The starting design is a helical minibinder of 85 residues that rests its first two helices against the sulfurtransferase complex subunit TusB from Gammaproteobacteria. Every structure and outcome here, and so every statement about binding, comes from computation rather than measurement.

Target sequence: MILHTVNKSPFSHSLLEACLAIMGAKHSLLLLEDGVYGTLKTSPMAAALAERGRAGAIYALEADLRARGLTDTALLSCVKPIDYAGFVRLATEHSKVQSWF

Starting binder: SEEEEEEEEAIKIMEALLELLKFAVERFRKAKSSGGESSAKSEAPSFLKAFHEYVKKRSSVLGAPLSQFDETMRRRLREIAALLR

Predicted structure:
């Protein structure tokens, strides 16, 4: 079980698209830094992320969302904001963390 | 066996914690060098609190002393603390 992390915006980079293309069904995704722009309903990956979120867990670091002024109403409903305590728990619950940068 | 599985789980958790510390060092160092010193000063204490609370809560699972992990963890924690000065 792998936790994937993506730190680049889908508006400017293809990292999220590449990650979603190869993620396994039991894998989780954490969006952090500029990657949190992928959680927007208006993002170029919104449909793909919403479909993935029906099958798996999609997270975004709350600190990065707050720093960018992103509110719950702008986010895809499948996205679960997490704090640092949640991040520590996620990292320790997965057998591997795969960073995309 | 059950004992081997418990030890293997503790090792996996310790390895995950070390990777998380590596991530944190890079994150807060990057924020500082890009002129985001106020962001690093506000975020690093929150991360350290969450990290220490997790380790304290799981101390019984991690109770076997893994001295090599303890030394590496202390070094990475000192690196984060140094960014606050």
């Amino acid at each position: 079980m792998i936790l994937h992390t993506v730190n680049k915006s889908p508006f400017s980079h293809s990292l999220l698209e590449a990650c979603l293309a190869i993620m396994g069904a039991k894998h989780s995704l954490l969006l952090l830094e500029d990657g949190v722009y992928g959680t927007l309903k208006t993002s170029p990956m919104a449909a793909a992320l919403a479909e993935r979120g029906r099958a798996g867990a999609i997270y975004a670091l709350e600190a990065d969302l707050r720093a960018r002024g992103l509110t719950d109403t702008a986010l895809l409903s499948c996205v679960k904001p997490i704090d640092y305590a949640g991040f520590v728990r996620l990292a320790t619950e997965h057998s591997k963390v795969q960073s995309w940068f | 066996s059950e004992e081997e599985e418990e030890e293997e789980e503790a090792i996996k958790i310790m390895e995950a914690l070390l990777e998380l510390l590596k991530f944190a060092v890079e994150r807060f160092r990057k924020a500082k060098s890009s002129g985001g010193e106020s962001s690093a000063k506000s975020e690093a204490p929150s991360f350290l609190k969450a990290f220490h609370e997790y380790v304290k809560k799981r101390s019984s699972v991690l109770g076997a002393p893994l001295s090599q992990f303890d030394e590496t963890m202390r070094r990475r924690l000192r690196e984060i603390a140094a960014l606050l000065r």

The binder's first helix lies across the target's Leu32, Phe87, Val88, Ala91 and Thr92 and forms salt bridges with Glu33 and Asp64. Its second helix gathers around the target's Tyr84. Each trial alters binder residues in the parent sequence, the best design so far, and is compared with it.

## Trial 1: positions 23, 27 and 47

What follows from Phe23 to Leu, Arg27 to Lys and Phe47 to Trp? Phe23 covers the target's Leu32 and Phe87, Arg27 bonds with Asp64 and Tyr84, and Phe47 leans on Tyr84.

The predicted effect is strongly negative, and no reliable pose emerges. Tryptophan may crowd Tyr84, but the blame cannot be divided.

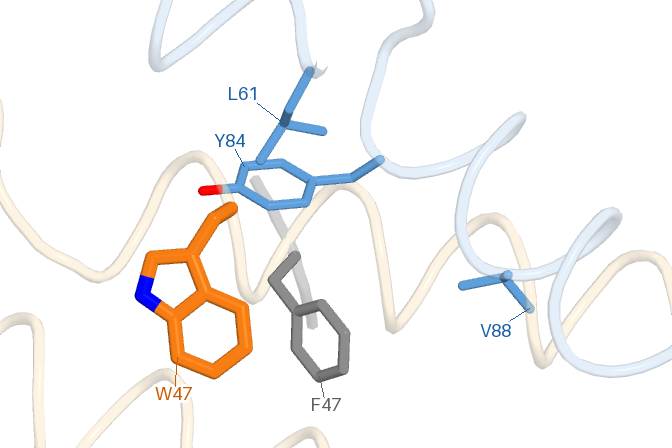
Phe47 to Trp, overlaid on the parent's pose near Tyr84 and Val88, with the old side chain gray, the new one orange and target residues blue. Dashes in these pictures mark polar contacts in a single prediction; the text follows the consensus of the predictions, so the two can differ.

## Trial 2: positions 27, 46 and 54

How do Arg27 to Asn, Ser46 to Thr and Tyr54 to Leu fare? Arg27 pairs with the target's Asp64, Ser46 touches Tyr84, and Tyr54 meets Val88 and hydrogen-bonds to Thr92.

The variant underperforms badly in silico and cannot be placed with confidence. Short, neutral asparagine cannot form a salt bridge, and leucine has no hydroxyl; either could matter.

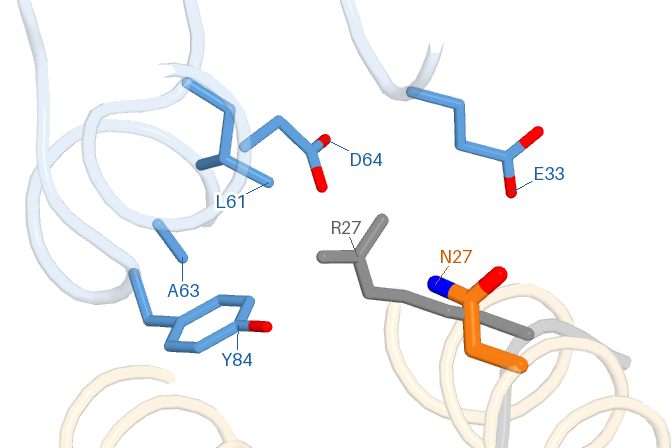
Arg27 to Asn, overlaid on the parent's pose near Glu33, Asp64 and Tyr84.

## Trial 3: positions 13 and 16

What about Ile13 to His with Ala16 to Phe? Both sit in the first helix, Ile13 grazing the target's Thr92 and Ala16 resting against it.

The pair is predicted to be very harmful, leaving the binding mode uncertain. Rigid rings may be hard to fit beside Thr92.

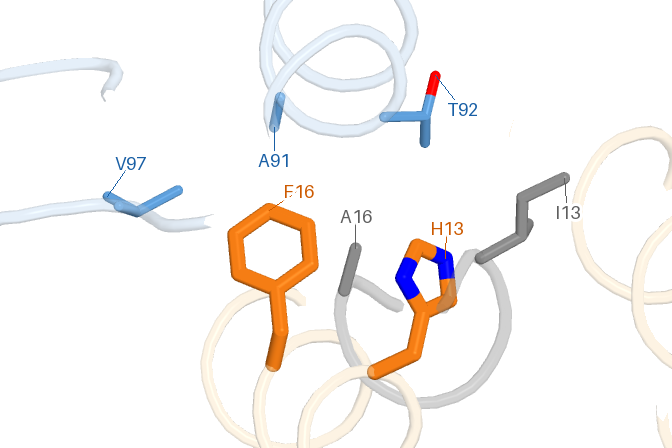
Ala16 to Phe and Ile13 to His, near Ala91, Thr92 and Val97.

## Trial 4: positions 43 and 46

What do Glu43 to Gln and Ser46 to Asp do? Both old residues touch the target's Tyr84 from the second helix, Glu43 with a hydrogen bond.

The predicted effect is negative. Yet Gln43 keeps that bond, bonds to Asp64 and touches Ala63, while Asp46 still meets Tyr84. The contacts do not explain the decline.

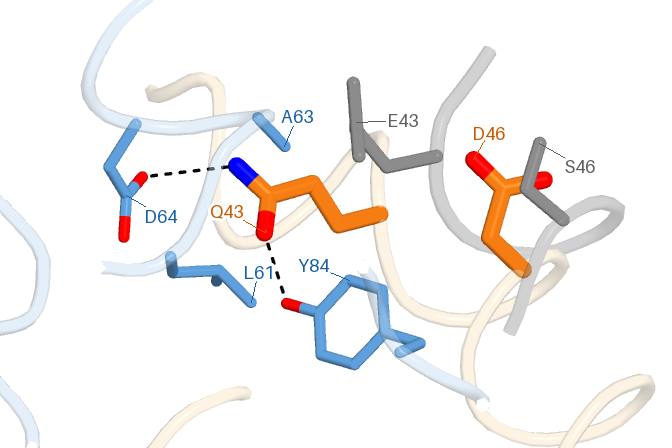
Glu43 to Gln and Ser46 to Asp, near Ala63, Asp64 and Tyr84.

## Trial 5: positions 19 and 30

How does the first helix take Glu19 to Asn and Lys30 to Arg? Glu19 has no lasting target contact, while Lys30 forms a salt bridge with the target's Glu33.

This variant outperforms in silico and becomes the parent sequence. Asn19 stays clear of the target and Arg30 keeps the bridge. Arginine's broad charged tip may suit the carboxylate better, though removing Glu19's charge could also contribute.

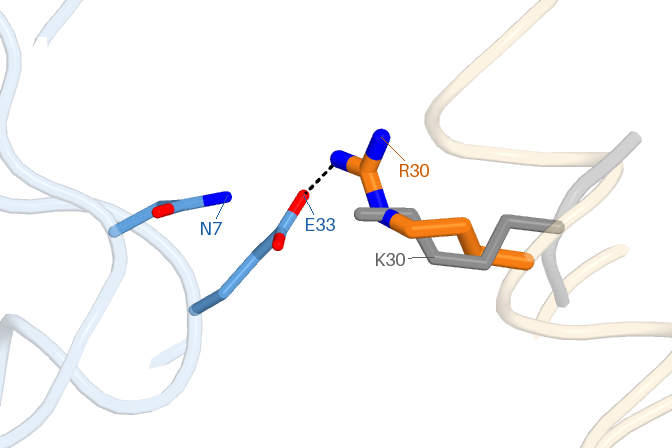
Lys30 to Arg, near Asn7 and Glu33.

## Trial 6: positions 24, 27 and 46

What comes of Ala24 to Val, Arg27 to Lys and Ser46 to Ala? Ala24 is clear of the target, Arg27 now bridges its Glu33 and Asp64 and bonds to Tyr84, and Ser46 touches Tyr84.

The set is predicted to be helpful, and all three carry forward. Val24 brushes Phe87 and Ala46 grazes Tyr84. Lys27 keeps the bonds to Asp64 and Tyr84 while simply lying against Glu33. The binder's Phe28 settles against Tyr84, so added nonpolar contact may outweigh a new closeness between the binder's Glu43 and the like-charged Asp64. Lys27 alone seems unlikely to explain trial 1.

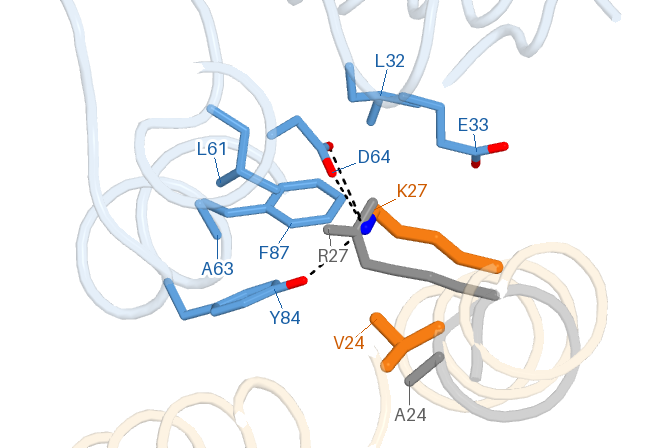
Arg27 to Lys and Ala24 to Val, near Glu33, Asp64, Tyr84 and Phe87.

## Trial 7: positions 23, 31 and 39

Where do Phe23 to Val, Ala31 to Leu and Ser39 to Arg lead? Phe23 covers the target's Leu32 and Phe87, Ala31 has no regular partner, and Ser39 skims Ala67.

The predicted effect is positive, giving a new parent sequence. Val23 retains Phe87, Leu31 stays off the target, and Arg39 lies along Ala67, although near the positive Arg68. The binder's Asn19 now reaches Val97 and Val24 presses on Phe87, suggesting that a smaller residue at 23 lets the helix settle closer.

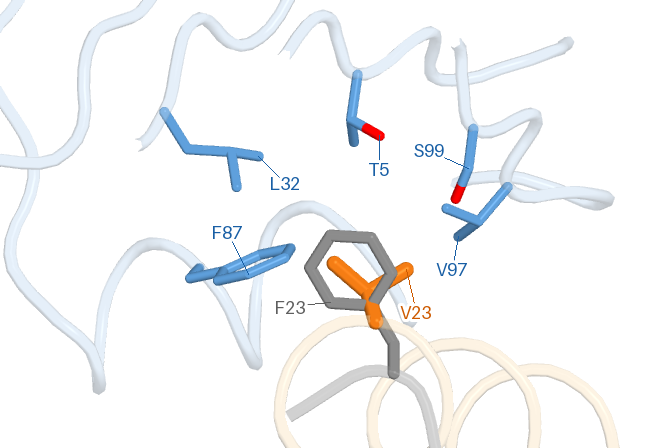
Phe23 to Val, near Leu32, Phe87 and Val97.

## Trial 8: positions 39 and 47

What happens with Arg39 to Asn and Phe47 to Asn? Arg39 touches the target's Ala67 near Arg68, and Phe47 sits against Tyr84.

In silico the variant underperforms severely, with no dependable placement. Any relief of repulsion from Arg68 is perhaps outweighed by losing nonpolar surface against Tyr84 and Ala67.

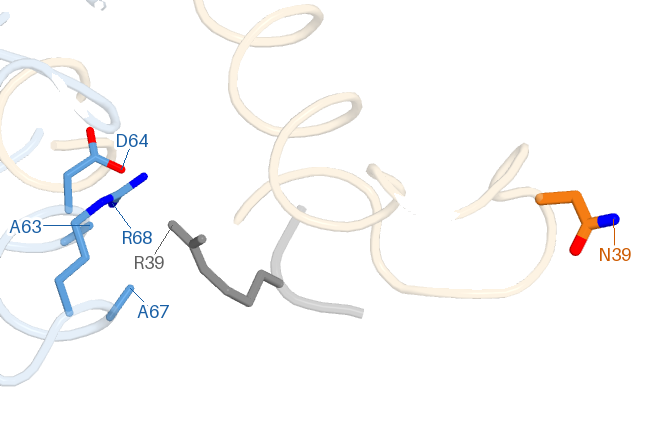
Arg39 to Asn, overlaid on the parent's pose near Ala67 and Arg68.

## Trial 9: positions 28 and 47

How do Phe28 to Leu and Phe47 to Met compare? Both rings meet the target's Tyr84, Phe28 only lightly.

The predicted effect is sharply negative, and the pose is unresolved. Both replacements are hydrophobic, so shape probably matters. With Trp, Asn and Met all faring poorly at 47, phenylalanine may fit especially well, though it is never changed alone.

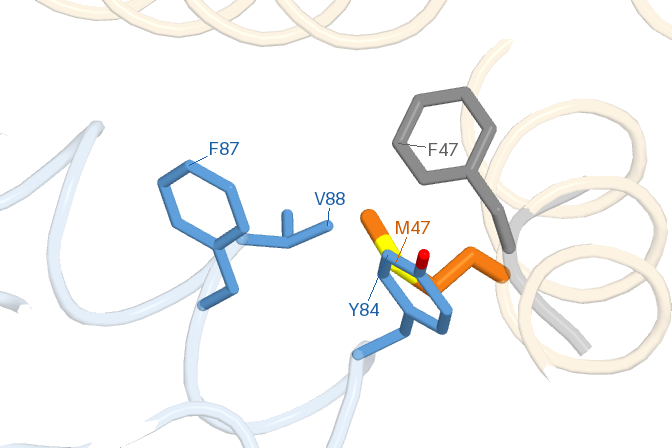
Phe47 to Met, overlaid on the parent's pose near Tyr84, Phe87 and Val88.

## Trial 10: positions 36 and 81

What is the effect of Gly36 to Lys, in a loop, and Ala81 to Glu, in the third helix? Neither old residue holds any contact with the target.

The pair is predicted to be helpful and enters the parent sequence. Neither new residue engages the target, and the binder's Tyr54 loses its hydrogen bond to Thr92. The contacts leave the gain unexplained; an effect on the binder's own fold is possible.

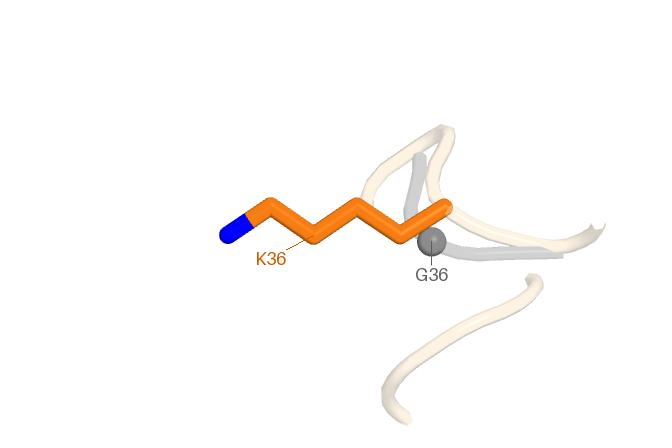
Gly36 to Lys, with no target residue close enough to draw.

## Trial 11: positions 14 and 20

What results from Met14 to Ala and Leu20 to Ala? Met14 is off the interface, while Leu20 spans the target's Phe87, Val88 and Ala91.

The change is predicted to be harmless but no gain, so the parent sequence stands. Ala20 reaches only Phe87. Neighbors may compensate, as the binder's Val24 meets Tyr84, Phe47 meets Val88 and Arg30 lies against Glu33.

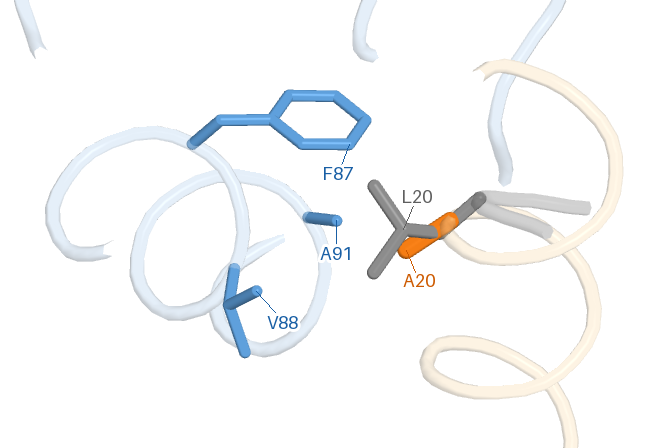
Leu20 to Ala, near Phe87, Val88 and Ala91.

## Trial 12: positions 43 and 46

What do Glu43 to Ala and Ala46 to Gln bring? Glu43 touches the target's Ala63 and hydrogen-bonds to Tyr84, close to Asp64; Ala46 grazes Tyr84.

The variant underperforms in silico. Ala43 still touches Tyr84 but loses the bond and Ala63, and Gln46 remains marginal. The binder's Ala50 leaves Tyr84 while Phe47 gains Val88. A looser hold on the tyrosine may contribute, although trial 4 declines with the bond intact.

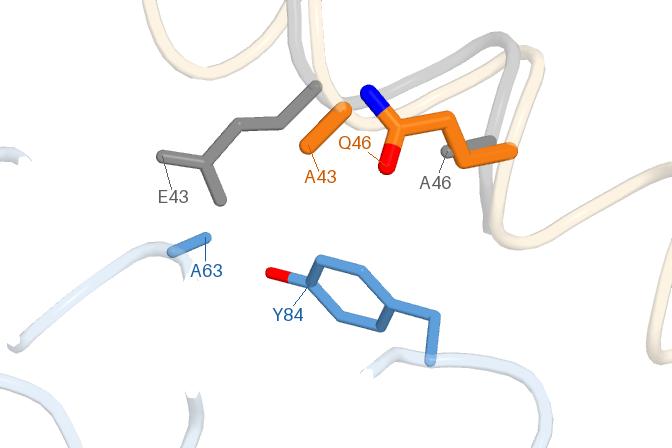
Glu43 to Ala and Ala46 to Gln, near Ala63 and Tyr84.

## Trial 13: positions 16 and 39

How about Ala16 to Gln and Arg39 to Met? Ala16 rests on the target's Thr92, and Arg39 on Ala67 beside Arg68.

The predicted effect is neutral, and neither is kept. Gln16 touches Thr92 and hydrogen-bonds to the backbone of Thr92 and His94, but the binder's Leu17 loses Thr92, perhaps offsetting this. Met39 keeps Ala67, suggesting that length matters more than charge there.

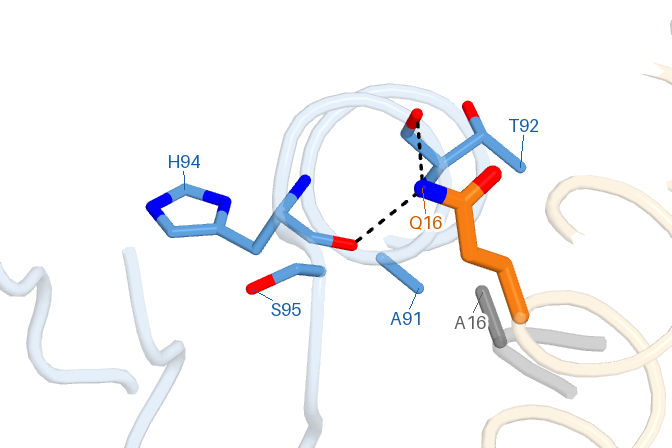
Ala16 to Gln, near Thr92 and His94.

## Trial 14: positions 19, 28 and 43

What follows from Asn19 to His, Phe28 to Met and Glu43 to Tyr? Asn19 touches the target's Val97, Phe28 skims Tyr84, and Glu43 meets Ala63 and bonds to Tyr84.

The trio is predicted to be very harmful, and the binder shifts. His19 touches Lys96 and bonds to Val97's backbone, Met28 loses contact, and Tyr43 touches Tyr84 without a hydrogen bond. The binder's Lys27 trades its Asp64 bridge for one with Glu33, and Val23 moves from Phe87 to Val97. The new contacts apparently cannot replace the central ones.

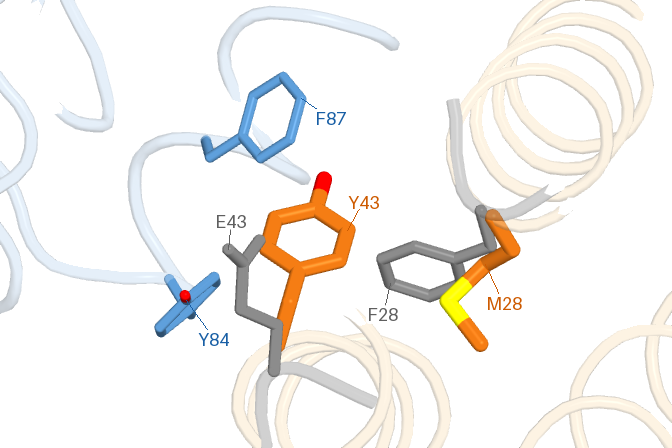
Glu43 to Tyr and Phe28 to Met near Tyr84 and Phe87, with the old binder overlaid on the new pose.

## Trial 15: positions 17 and 43

How do Leu17 to Ser and Glu43 to Phe fare? Leu17 lies against the target's Thr92, and Glu43 against Ala63 and Tyr84.

The predicted effect is heavily negative, with no trustworthy pose. Serine gives up nonpolar bulk and phenylalanine cannot hydrogen-bond to Tyr84, so both ends of the interface may suffer.

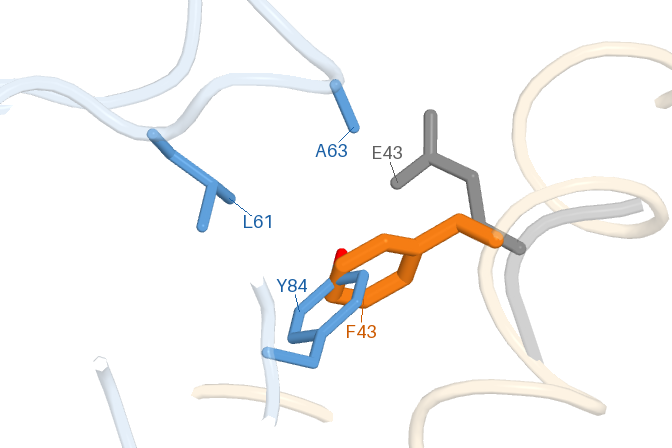
Glu43 to Phe, overlaid on the parent's pose near Ala63 and Tyr84.

## Trial 16: positions 17, 30 and 43

What of Leu17 to Val, Arg30 to Leu and Glu43 to Ala? The old residues respectively touch the target's Thr92, bridge to Glu33 and bond to Tyr84.

This variant greatly underperforms in silico, and its placement is uncertain. Since Ala43 permits a pose in trial 12, the missing salt bridge or the shorter residue at 17 probably adds damage.

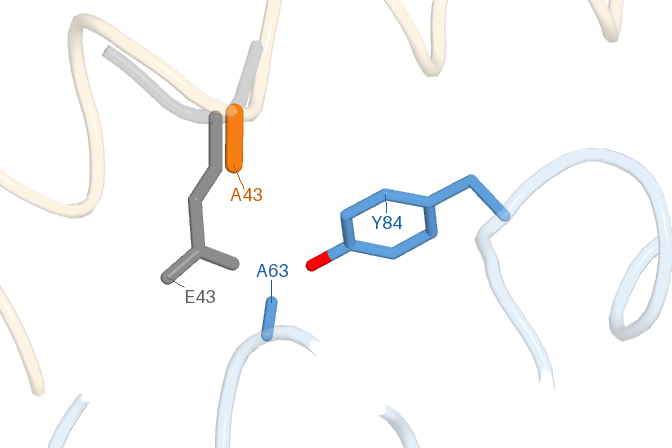
Glu43 to Ala, overlaid on the parent's pose near Ala63 and Tyr84.

## Trial 17: positions 19 and 43

What happens when Asn19 to Glu accompanies Glu43 to Ala? Asn19 contacts the target's Val97, while Glu43 meets Ala63 and bonds to Tyr84.

The pair is predicted to be harmful. Glu19 keeps Val97 and bonds to Ser99, and the binder's Lys22 reaches Phe101, but Ala16 leaves Thr92. As in trial 12, Ala43 loses the Tyr84 bond and Ala50 slips off that ring, pointing to the shared substitution as a likely cause.

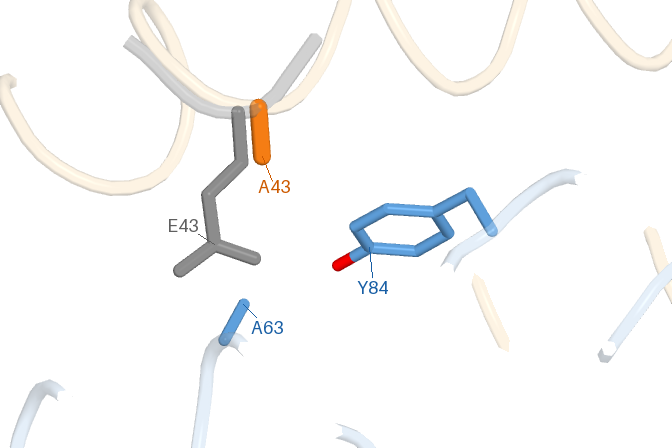
Glu43 to Ala, near Ala63 and Tyr84.

## Trial 18: positions 25 and 85

What do Val25 to His, in the first helix, and Arg85 to Asn, at the binder's tail, do? Neither old residue engages the target.

The predicted effect is negligible, and the parent sequence stays. Both new residues remain off the interface. Around the target's Tyr84, closer contact from Val24 and Phe28 may balance the loss of Ala50.

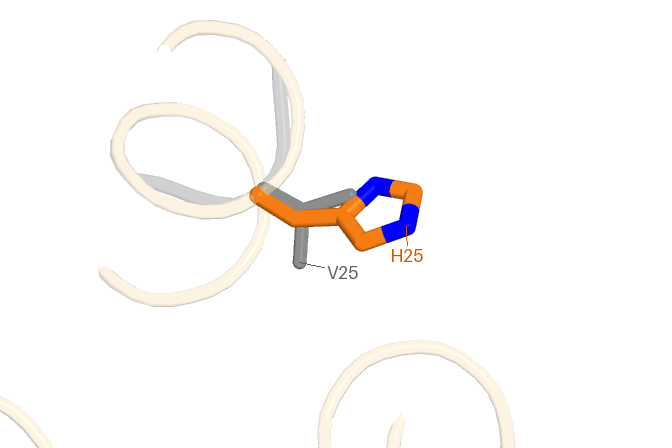
Val25 to His, with no target residue close enough to draw.

## What the target wants

The best design comes from trial 10 and carries the substitutions of trials 5, 6, 7 and 10. It far outperforms the start in silico, and its interface is predicted with confidence.

Final binder: SEEEEEEEEAIKIMEALLNLLKVVVEKFRRLKSSGKESRAKSEAPAFLKAFHEYVKKRSSVLGAPLSQFDETMRRRLREIEALLR

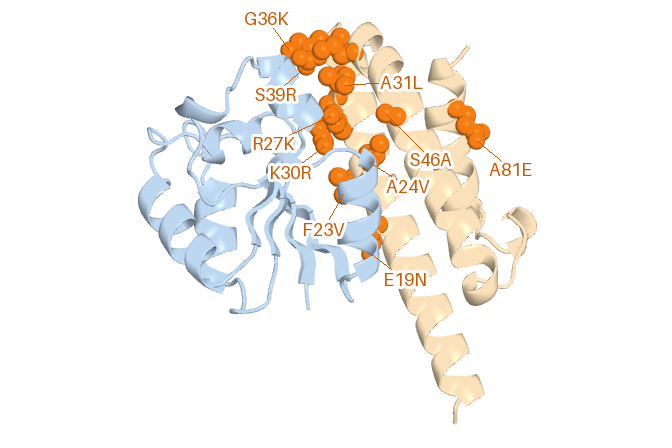
The final complex, with the target pale blue, the binder pale orange and side chains that differ from the start as orange spheres.

Because substitutions come in groups, individual preferences are inferences. The predictions favor surrounding the target's Tyr84 with phenylalanine at binder position 47, alanine at 50 and glutamate at 43, despite the nearby Asp64. They also favor positive side chains at 27 and 30, facing the target's Asp64 and Glu33.

Over the target's Phe87, compact hydrophobic residues at 23 and 24 do well, with leucine or alanine at 20. The binder's Ala16, Leu17 and Tyr54 cover Thr92, with Tyr54 also meeting Val88. At the edges, Asn19 reaches Val97 and a long side chain at 39 lies along Ala67.

The predictions argue against replacing Phe47 or Glu43, removing the charge at 27 or 30, shortening Leu17, or putting rings at 13 and 16 together. Extra hydrogen bonds at the rim bring no predicted gain in these trials; what this target appears to reward is close nonpolar contact around Tyr84 and Phe87, with salt bridges alongside.